# A nanobody interface on an Alteromonas HPt domain

An arginine on a helix near the C-terminus was the most distinctive residue of the site, a positive charge set among nonpolar neighbors. The target was an HPt domain-containing protein from Alteromonas, and the binder was a nanobody of 118 residues.

Target sequence: MNPDTLASQYTNSELWNRSAALGRLAGNETLLNRIADMFIAQIGQKQSQLQSAIDAEDAEAIRFESHSIKGVSGDVGADAVRQKSAEMEQLAKLGVLEDMPEHMLQLSVLIRATTMLMEKK

Starting nanobody: QVQLQESGGGLVQAGGSLRLSCAASAAIFRRNWIGWYRQAPGKERAAAAAANTAGRYVAADSVKGRFTISRDNAKNTVYLQMNSLKPEDTAVYYCAAEDLNTFRVRYWGQGTQVTVSS

Structure prediction before any mutation:
């Protein structure tokens, strides 16, 4: 797979599944937009913490930070980010770390694609 | 000192192509997303496309499939290839260096004008 096409493999609804997230919020679009703003505001620090854990080759820290990103991504309907962070969490649980730098690059692309959609709201 | 320098802007007819360049210092080039923002007359500056240090990139819906980013590590330069240009692509284009994790713009270029005539 060509890494520079990763985000193009996802539809906009896979990057940000507004309709599913909105359904869980009983149609409250104002609340969804605030949750999206919170995701944008906090995701940078979470990425920094995950990158530091990967640099340290610390499997438990990678698992923890991947789980954290998975949680906030699920809340906002960032399905592609959730799926990728869940994969990284599982690999960390198994101690399979050799490809984590590549997984992190892929995660970062998905996060940037998703936040770009959210900023247009 | 100039940290980011754009070049390659100009006048082009609709349907044409143009290639913008952004030269960066080695430190900036290696440690940041390098992206392109544009500001059309009377509009806010908005992200058009951005690439990470490995050359993977994202693009806004309005330019997907028409704009691509590539990088030349030997020259510490990021290119924006703009194809199938439309009059609405007329804007000042700014190179920007974004934090790898927060995506906040840390450095801006001075801007280069792109004008697409019909």
């Amino acid at each position: 797979m060509n890494p520079d096409t990763l985000a193009s493999q996802y539809t906009n609804s896979e990057l940000w599944n507004r309709s599913a997230a909105l359904g869980r919020l009983a149609g409250n679009e104002t609340l969804l937009n605030r949750i999206a703003d919170m995701f944008i505001a906090q995701i940078g620090q979470k990425q920094s913490q995950l990158q530091s854990a990967i640099d340290a080759e610390d499997a438990e820290a990678i698992r923890f930070e991947s789980h954290s990103i998975k949680g906030v991504s699920g809340d906002v309907g960032a399905d592609a980010v959730r799926q990728k962070s869940a994969e990284m969490e599982q690999l960390a649980k198994l101690g399979v770390l050799e490809d984590m730098p590549e997984h992190m690059l892929q995660l970062s692309v998905l996060i940037r694609a998703t936040t770009m959609l959210m900023e247009k709201k | 000192q100039v940290q980011l320098q754009e070049s390659g802007g100009g006048l082009v007819q609709a349907g044409g192509s143009l290639r913008l360049s952004c030269a960066a210092s080695a430190a900036i080039f290696r440690r940041n997303w390098i992206g392109w923002y544009r500001q059309a007359p009377g509009k806010e500056r908005a992200a058009a496309a951005a690439a990470n240090t490995a050359g993977r990139y994202v693009a806004a819906d309005s330019v997907k499939g028409r704009f691509t980013i590539s990088r030349d590590n030997a020259k510490n330069t990021v290119y924006l290839q703009m194809n199938s240009l439309k009059p609405e692509d007329t804007a000042v284009y700014y190179c920007a260096a974004e934090d790898l994790n927060t995506f906040r713009v840390r450095y801006w270029g001075q801007g280069t004008q792109v004008t697409v005539s019909s």

All structures and binding effects described here came from computation, not measurement. Numbering ran sequentially along each chain and followed no antibody scheme. In each round, a script made replacements in the best design so far, called the parent.

In the starting model, the arginine, target R112, formed a salt bridge with binder E98 and lay against binder W33, V58 and F103. CDR3 also reached a second helical patch at target G44, Q47 and S48, while CDR2 extended toward the target's N-terminus.

## CDR2 and CDR3 across the target helices

Round 1 tested Y57W/V58W/F103L. In the parent, Y57 packed against target D4, V58 against R112, A113 and M116, and F103 against I111 and R112. Together, the replacements sharply weakened predicted affinity. No reliable complex emerged. Tryptophan may have been too large for the valine's place, but its effect could not be separated from the others.

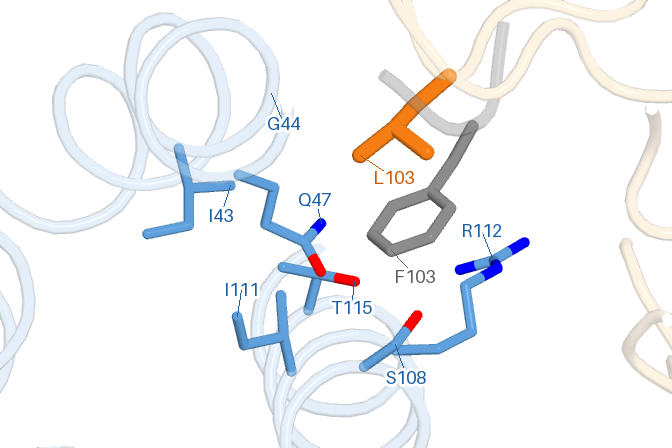
F103L is overlaid on the parent's pose near target I111 and R112, with the old side chain gray, the new one orange and target residues blue. Each close-up shows one of several predicted models, with close polar atoms joined by dashes; the description keeps to bonds found in a majority of the models.

Round 2 introduced G55Y/A59L/N101I. G55 had grazed target D4 and A59 had grazed M116, while N101 packed against Q47 and S48, with a backbone hydrogen bond to the former and another hydrogen bond to the latter. This variant was predicted to engage the target far less strongly than the parent. Its placement was uncertain, and either crowding in CDR2 or branching at position 101 could have contributed.

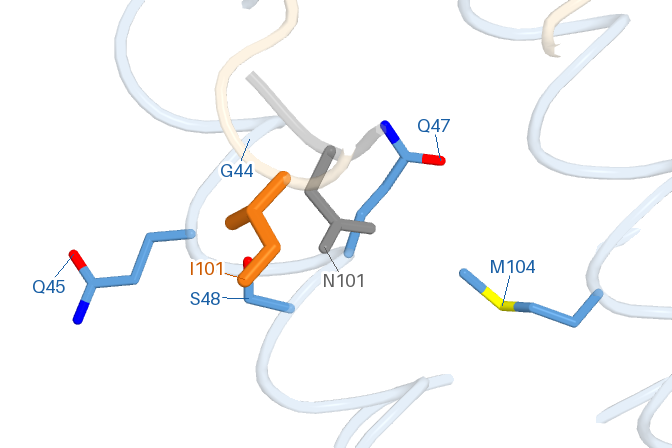
N101I is superimposed on the parent's pose beside target G44, Q47 and S48.

Round 3 made the single replacement A54L, at a CDR2 alanine that only brushed target L105. Its computed effect was to weaken binding greatly, leaving no dependable binding geometry. The faint original contact did not explain this, though the loop may have lacked room for leucine.

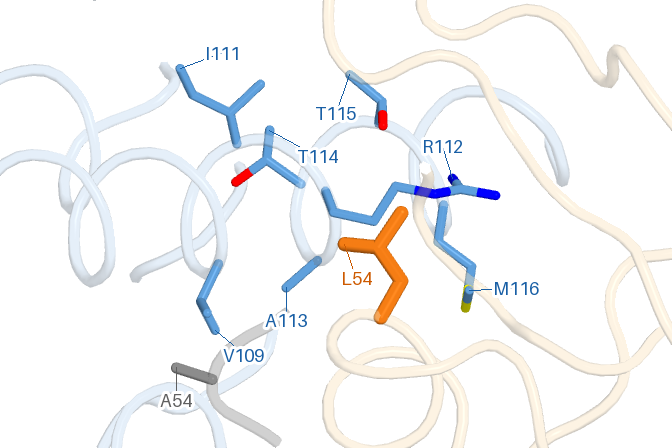
A54L is laid onto the parent's pose, with target V109, R112 and M116 among the residues drawn.

Round 4 assessed N52Y/L100N/F103M. N52 had lightly touched target L105 and V109, L100 had lightly touched S108, and F103 rested on I111 and R112. The variant was predicted to underperform the parent by a wide margin, and it could not be positioned with confidence. Flexible methionine may have been a poor substitute for a flat ring, but the other replacements were also possible causes.

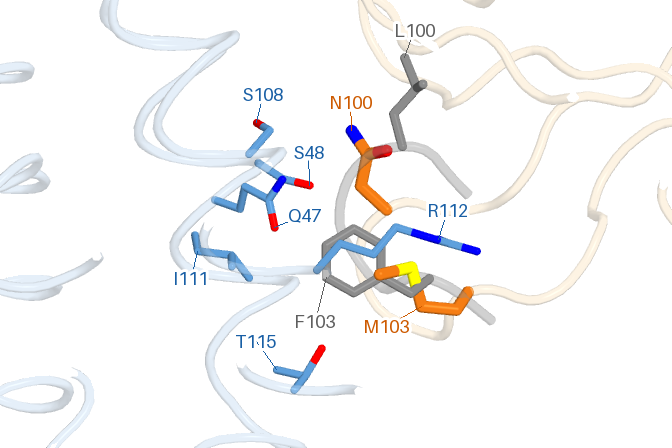
F103M and L100N are shown with target Q47, S108, I111 and R112.

Round 5 applied F103I alone to the ring lying against target I111 and R112. The binder's modelled hold on the target became much weaker, with no trustworthy pose. Because isoleucine is also hydrophobic, the result suggested that shape mattered: phenylalanine offers a broad aromatic face to an arginine, which a branched aliphatic side chain cannot.

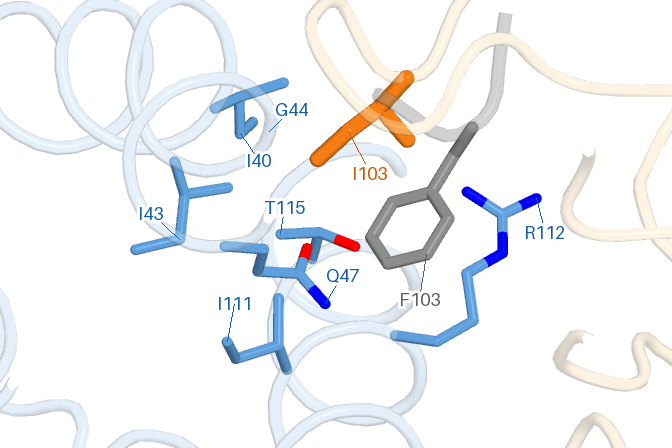
F103I is shown near target I43, Q47, I111 and R112.

Round 6 tested E98Q, at the CDR3 glutamate that formed the salt bridge with target R112. The replacement greatly reduced predicted affinity, and the complex was poorly defined. Glutamine keeps nearly the same size and can still form hydrogen bonds, so the missing negative charge was the likely cause. The starting design remained the parent.

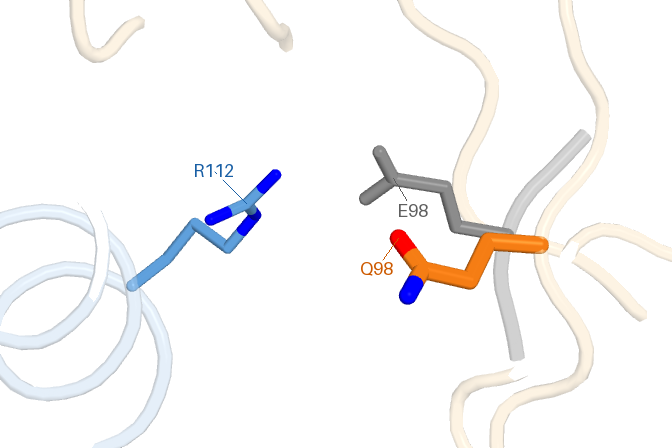
E98Q is overlaid on the parent's pose opposite target R112.

## The edges of the interface

Round 7 introduced R56A in CDR2. R56 had packed against target P3, D4 and V109 and formed a salt bridge with E102. The variant was predicted to engage the target more strongly than the parent. A56 packed only against D4, and binder Y57 lost its own packing on that residue, so the contacts did not explain the gain. Holding a long, flexible arginine in place may have cost more than it returned. R56A was carried forward.

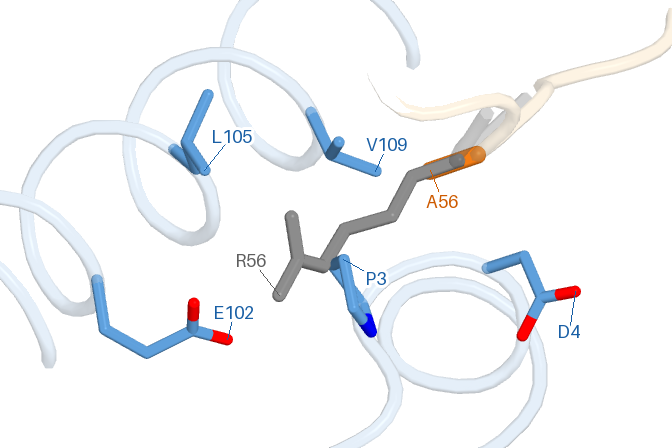
R56A is shown with target P3, D4, E102 and V109.

Round 8 made the replacement T102Y, at a CDR3 threonine that packed against target G44. The predicted result was a steep loss of binding, with no settled position for the nanobody. A glycine lets a partner come close to the helix backbone, and tyrosine was probably too bulky for such an approach.

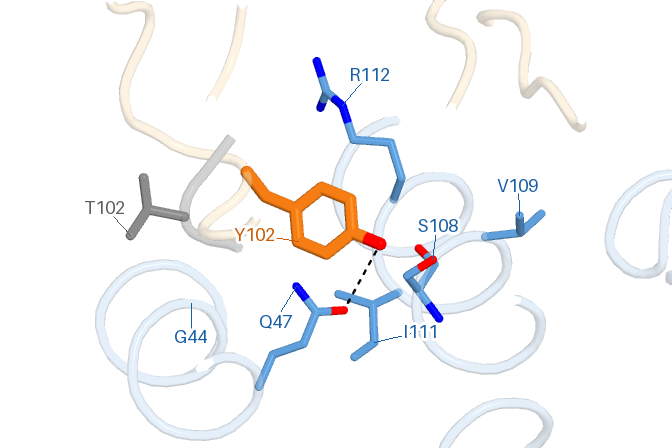
T102Y is shown with target G44, Q47, I111 and R112.

Round 9 assessed A59V, where the CDR2 alanine made marginal contact with target M116. The variant underperformed the parent in the prediction. V59 still only grazed M116, while packing appeared between binder A47 and target M116, binder A54 and target L105, and binder Y57 and target D4. These additions did not account for the decline, and the alanine was kept.

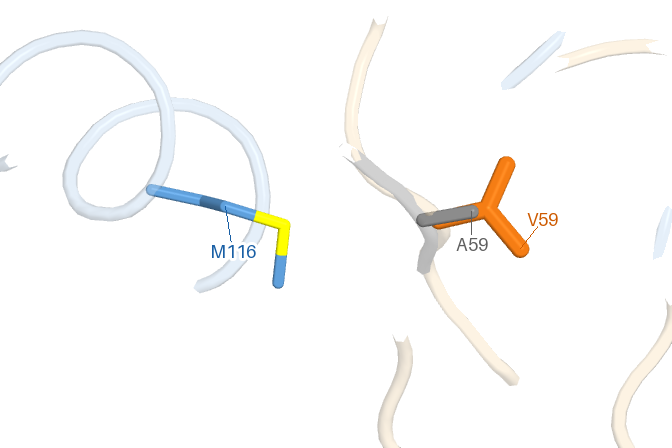
A59V is shown beside target M116.

Round 10 tested L100W in CDR3, where the leucine skimmed target Q47 and S108. The binder's computed hold was far weaker, and no convincing arrangement was found. Light contact evidently did not guarantee free space, and the large indole may have disturbed the loop's fit between the helices.

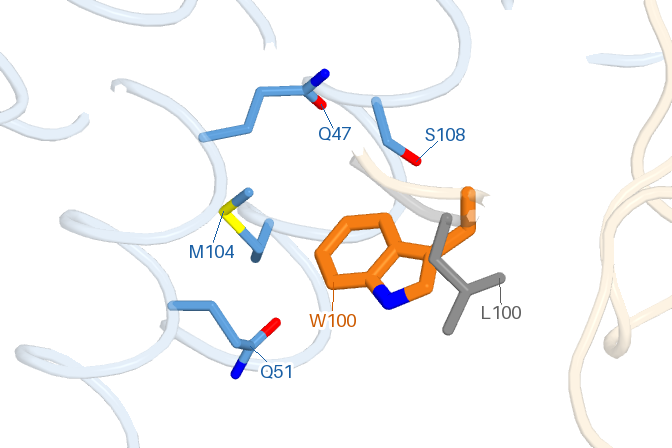
L100W is shown among target Q47, Q51, M104 and S108.

## The surface around target R112

Round 11 combined N52I/V58A/F103I. N52 had brushed target L105 and V109, V58 packed against R112, A113 and M116, and F103 covered I111 and R112. The combination severely weakened predicted affinity and gave no reliable pose. F103I had done the same alone in the earlier parent and may have sufficed here, leaving the effects of N52I and V58A unresolved.

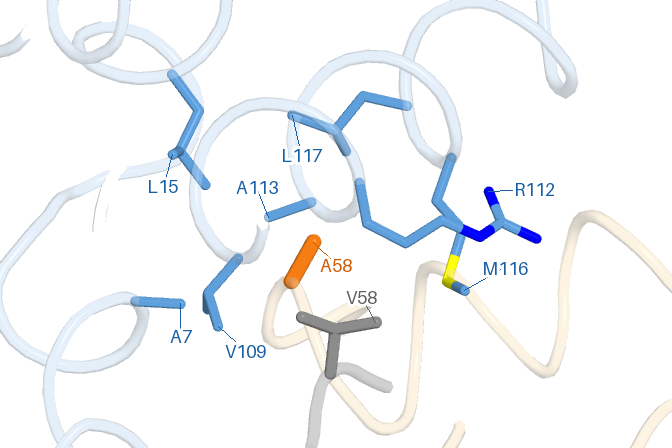
V58A is superimposed on the parent's pose near target R112, A113 and M116.

Round 12 introduced E98D at the salt bridge to target R112. This variant was expected to engage the target much less strongly than the parent, and its orientation remained uncertain. Aspartate keeps the charge but is one methylene shorter. Taken with E98Q, the result implied that the position needed both the charge and the reach of glutamate.

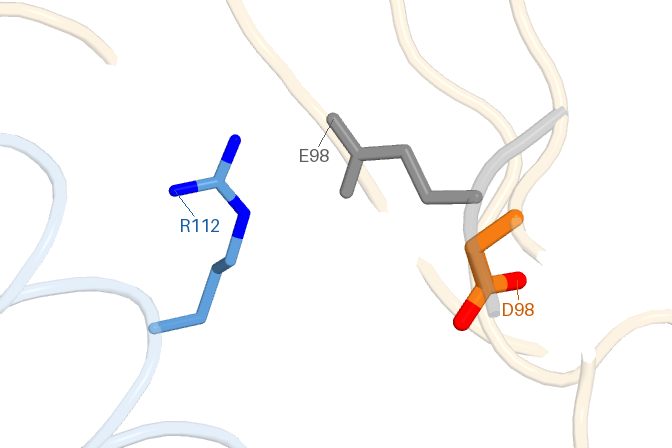
E98D is laid onto the parent's pose next to target R112.

Round 13 applied W33R/N101G/F103Y. W33, in CDR1, had packed against target V109 and R112, N101 had packed and hydrogen-bonded at Q47 and S48, and F103 lay on I111 and R112. Their joint effect was to weaken modelled binding drastically, with no credible complex. An arginine facing R112 could have been repelled, glycine could have loosened CDR3, and the tyrosine hydroxyl could have lacked room, but none was tested alone.

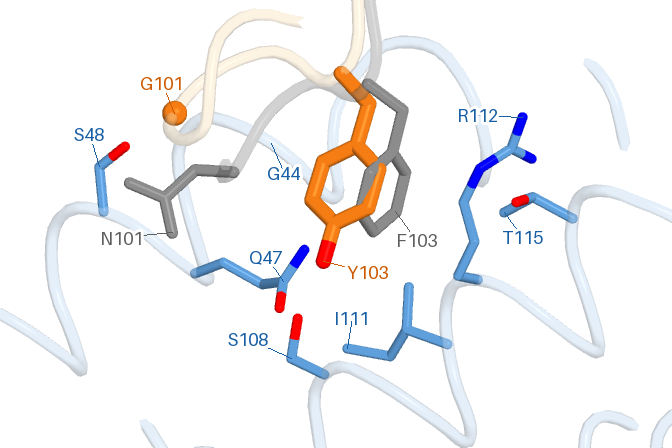
F103Y and N101G are overlaid on the parent's pose with target Q47, S48, I111 and R112.

## The Q47 helix and the N-terminal segment

Round 14 assessed N101D, at the asparagine that packed against and hydrogen-bonded to target Q47 and S48. The variant was predicted to fall far short of the parent and could not be placed reliably. Aspartate has almost the same shape as asparagine, so the likely problem was a charge that had to shed water against an uncharged patch.

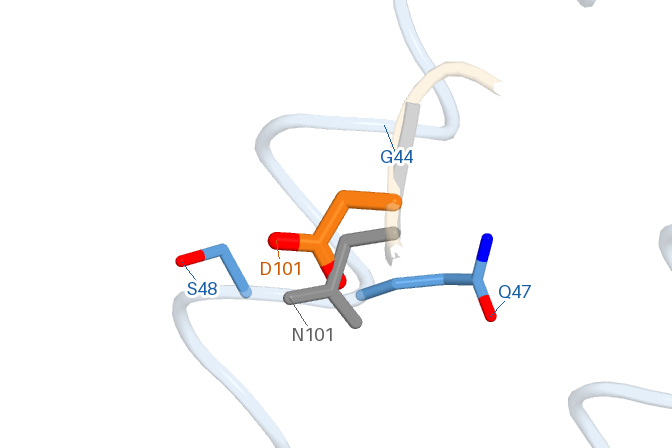
N101D is shown against target G44, Q47 and S48.

Round 15 tested Y57S in CDR2, where the tyrosine by then made only slight contact with target D4. The binder's predicted hold was weaker. S57 grazed target P3, D4, A7 and V109, binder A56 gained a backbone hydrogen bond to D4, and binder D61 regained a salt bridge with target K120 seen in the starting model. The new polar contacts did not explain the loss, although the ring may have helped to support the loop. The tyrosine was retained.

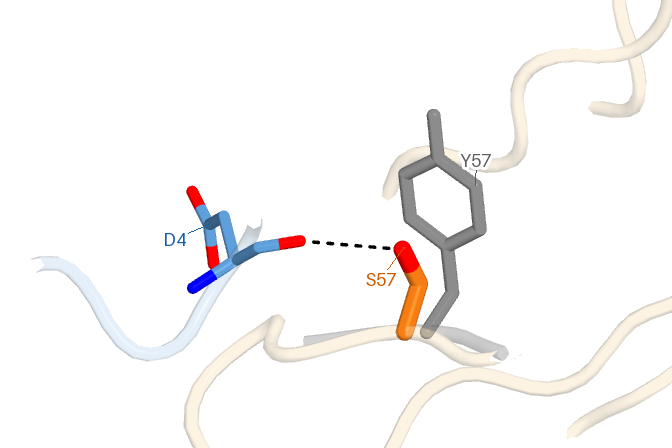
Y57S is shown beside target D4.

Round 16 introduced N101F, again replacing the asparagine that packed and hydrogen-bonded at target Q47 and S48. The replacement greatly improved predicted affinity. F101 kept the backbone hydrogen bond to Q47 and packed along G44, Q47, S48 and Q51, while the hydrogen bond to S48 and the packing of binder T102 on G44 disappeared. A flat, uncharged ring probably covered this helix face better than the amide had, in a way that the isoleucine, glycine and aspartate tried earlier could not. N101F joined R56A in the parent.

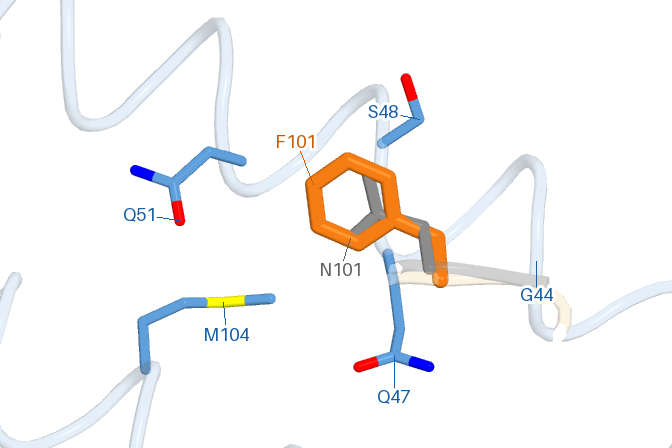
N101F is shown along target G44, Q47, S48 and Q51.

Round 17 combined L100P/T102S/R104K in CDR3. L100 had grazed target Q47, T102 had grazed G44, and R104 had no persistent target contact. The variant was predicted to engage the target more strongly than the parent. P100 and S102 made the same faint contacts and K104 made no steady one, so the contacts offered no explanation. Proline may have stiffened the loop, but no single replacement could be credited. All three were kept.

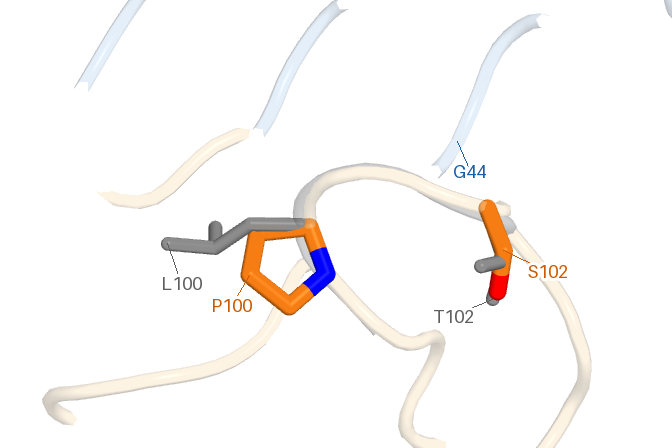
L100P and T102S are shown near target G44.

## The complete interface

The best design overall carried R56A/L100P/N101F/T102S/R104K. It was predicted to bind far better than the starting nanobody, and its interface was modelled with confidence.

Final nanobody: QVQLQESGGGLVQAGGSLRLSCAASAAIFRRNWIGWYRQAPGKERAAAAAANTAGAYVAADSVKGRFTISRDNAKNTVYLQMNSLKPEDTAVYYCAAEDPFSFKVRYWGQGTQVTVSS

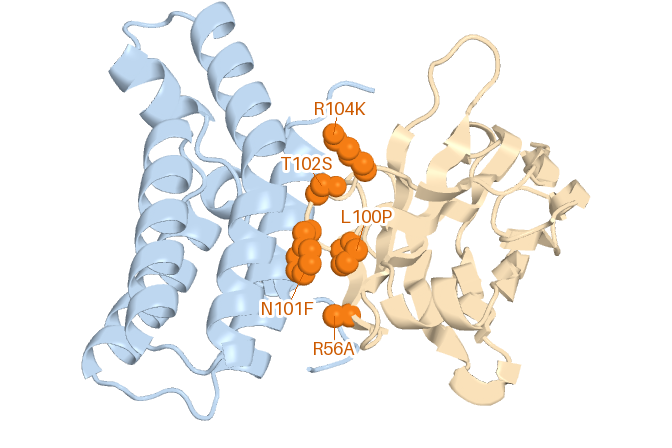
The whole final complex is shown with the target pale blue, the binder pale orange and the side chains that differ from the start as orange spheres.

The predictions favored a binder built around target R112, with glutamate at position 98 for the salt bridge and phenylalanine at 103 against I111 and R112. Binder W33 covered target S108, V109 and R112, and V58 covered R112, A113 and M116, although neither was varied alone. Framework residues also took part: Y37 hydrogen-bonded to target R112, A47 packed on M116 and D61 hydrogen-bonded to N12.

On the second helix, the predictions favored phenylalanine at binder position 101, lying along target G44, Q47, S48 and Q51. Toward the target's N-terminus, they favored alanine over arginine at 56 and tyrosine over serine at 57, which in the final model packed against target T5 and formed a backbone hydrogen bond to it. They disfavored neutralizing or shortening E98, isoleucine at 103, a negative charge at 101, and added bulk at 54, 59, 100 or 102, where compact side chains were predicted to suit the target best.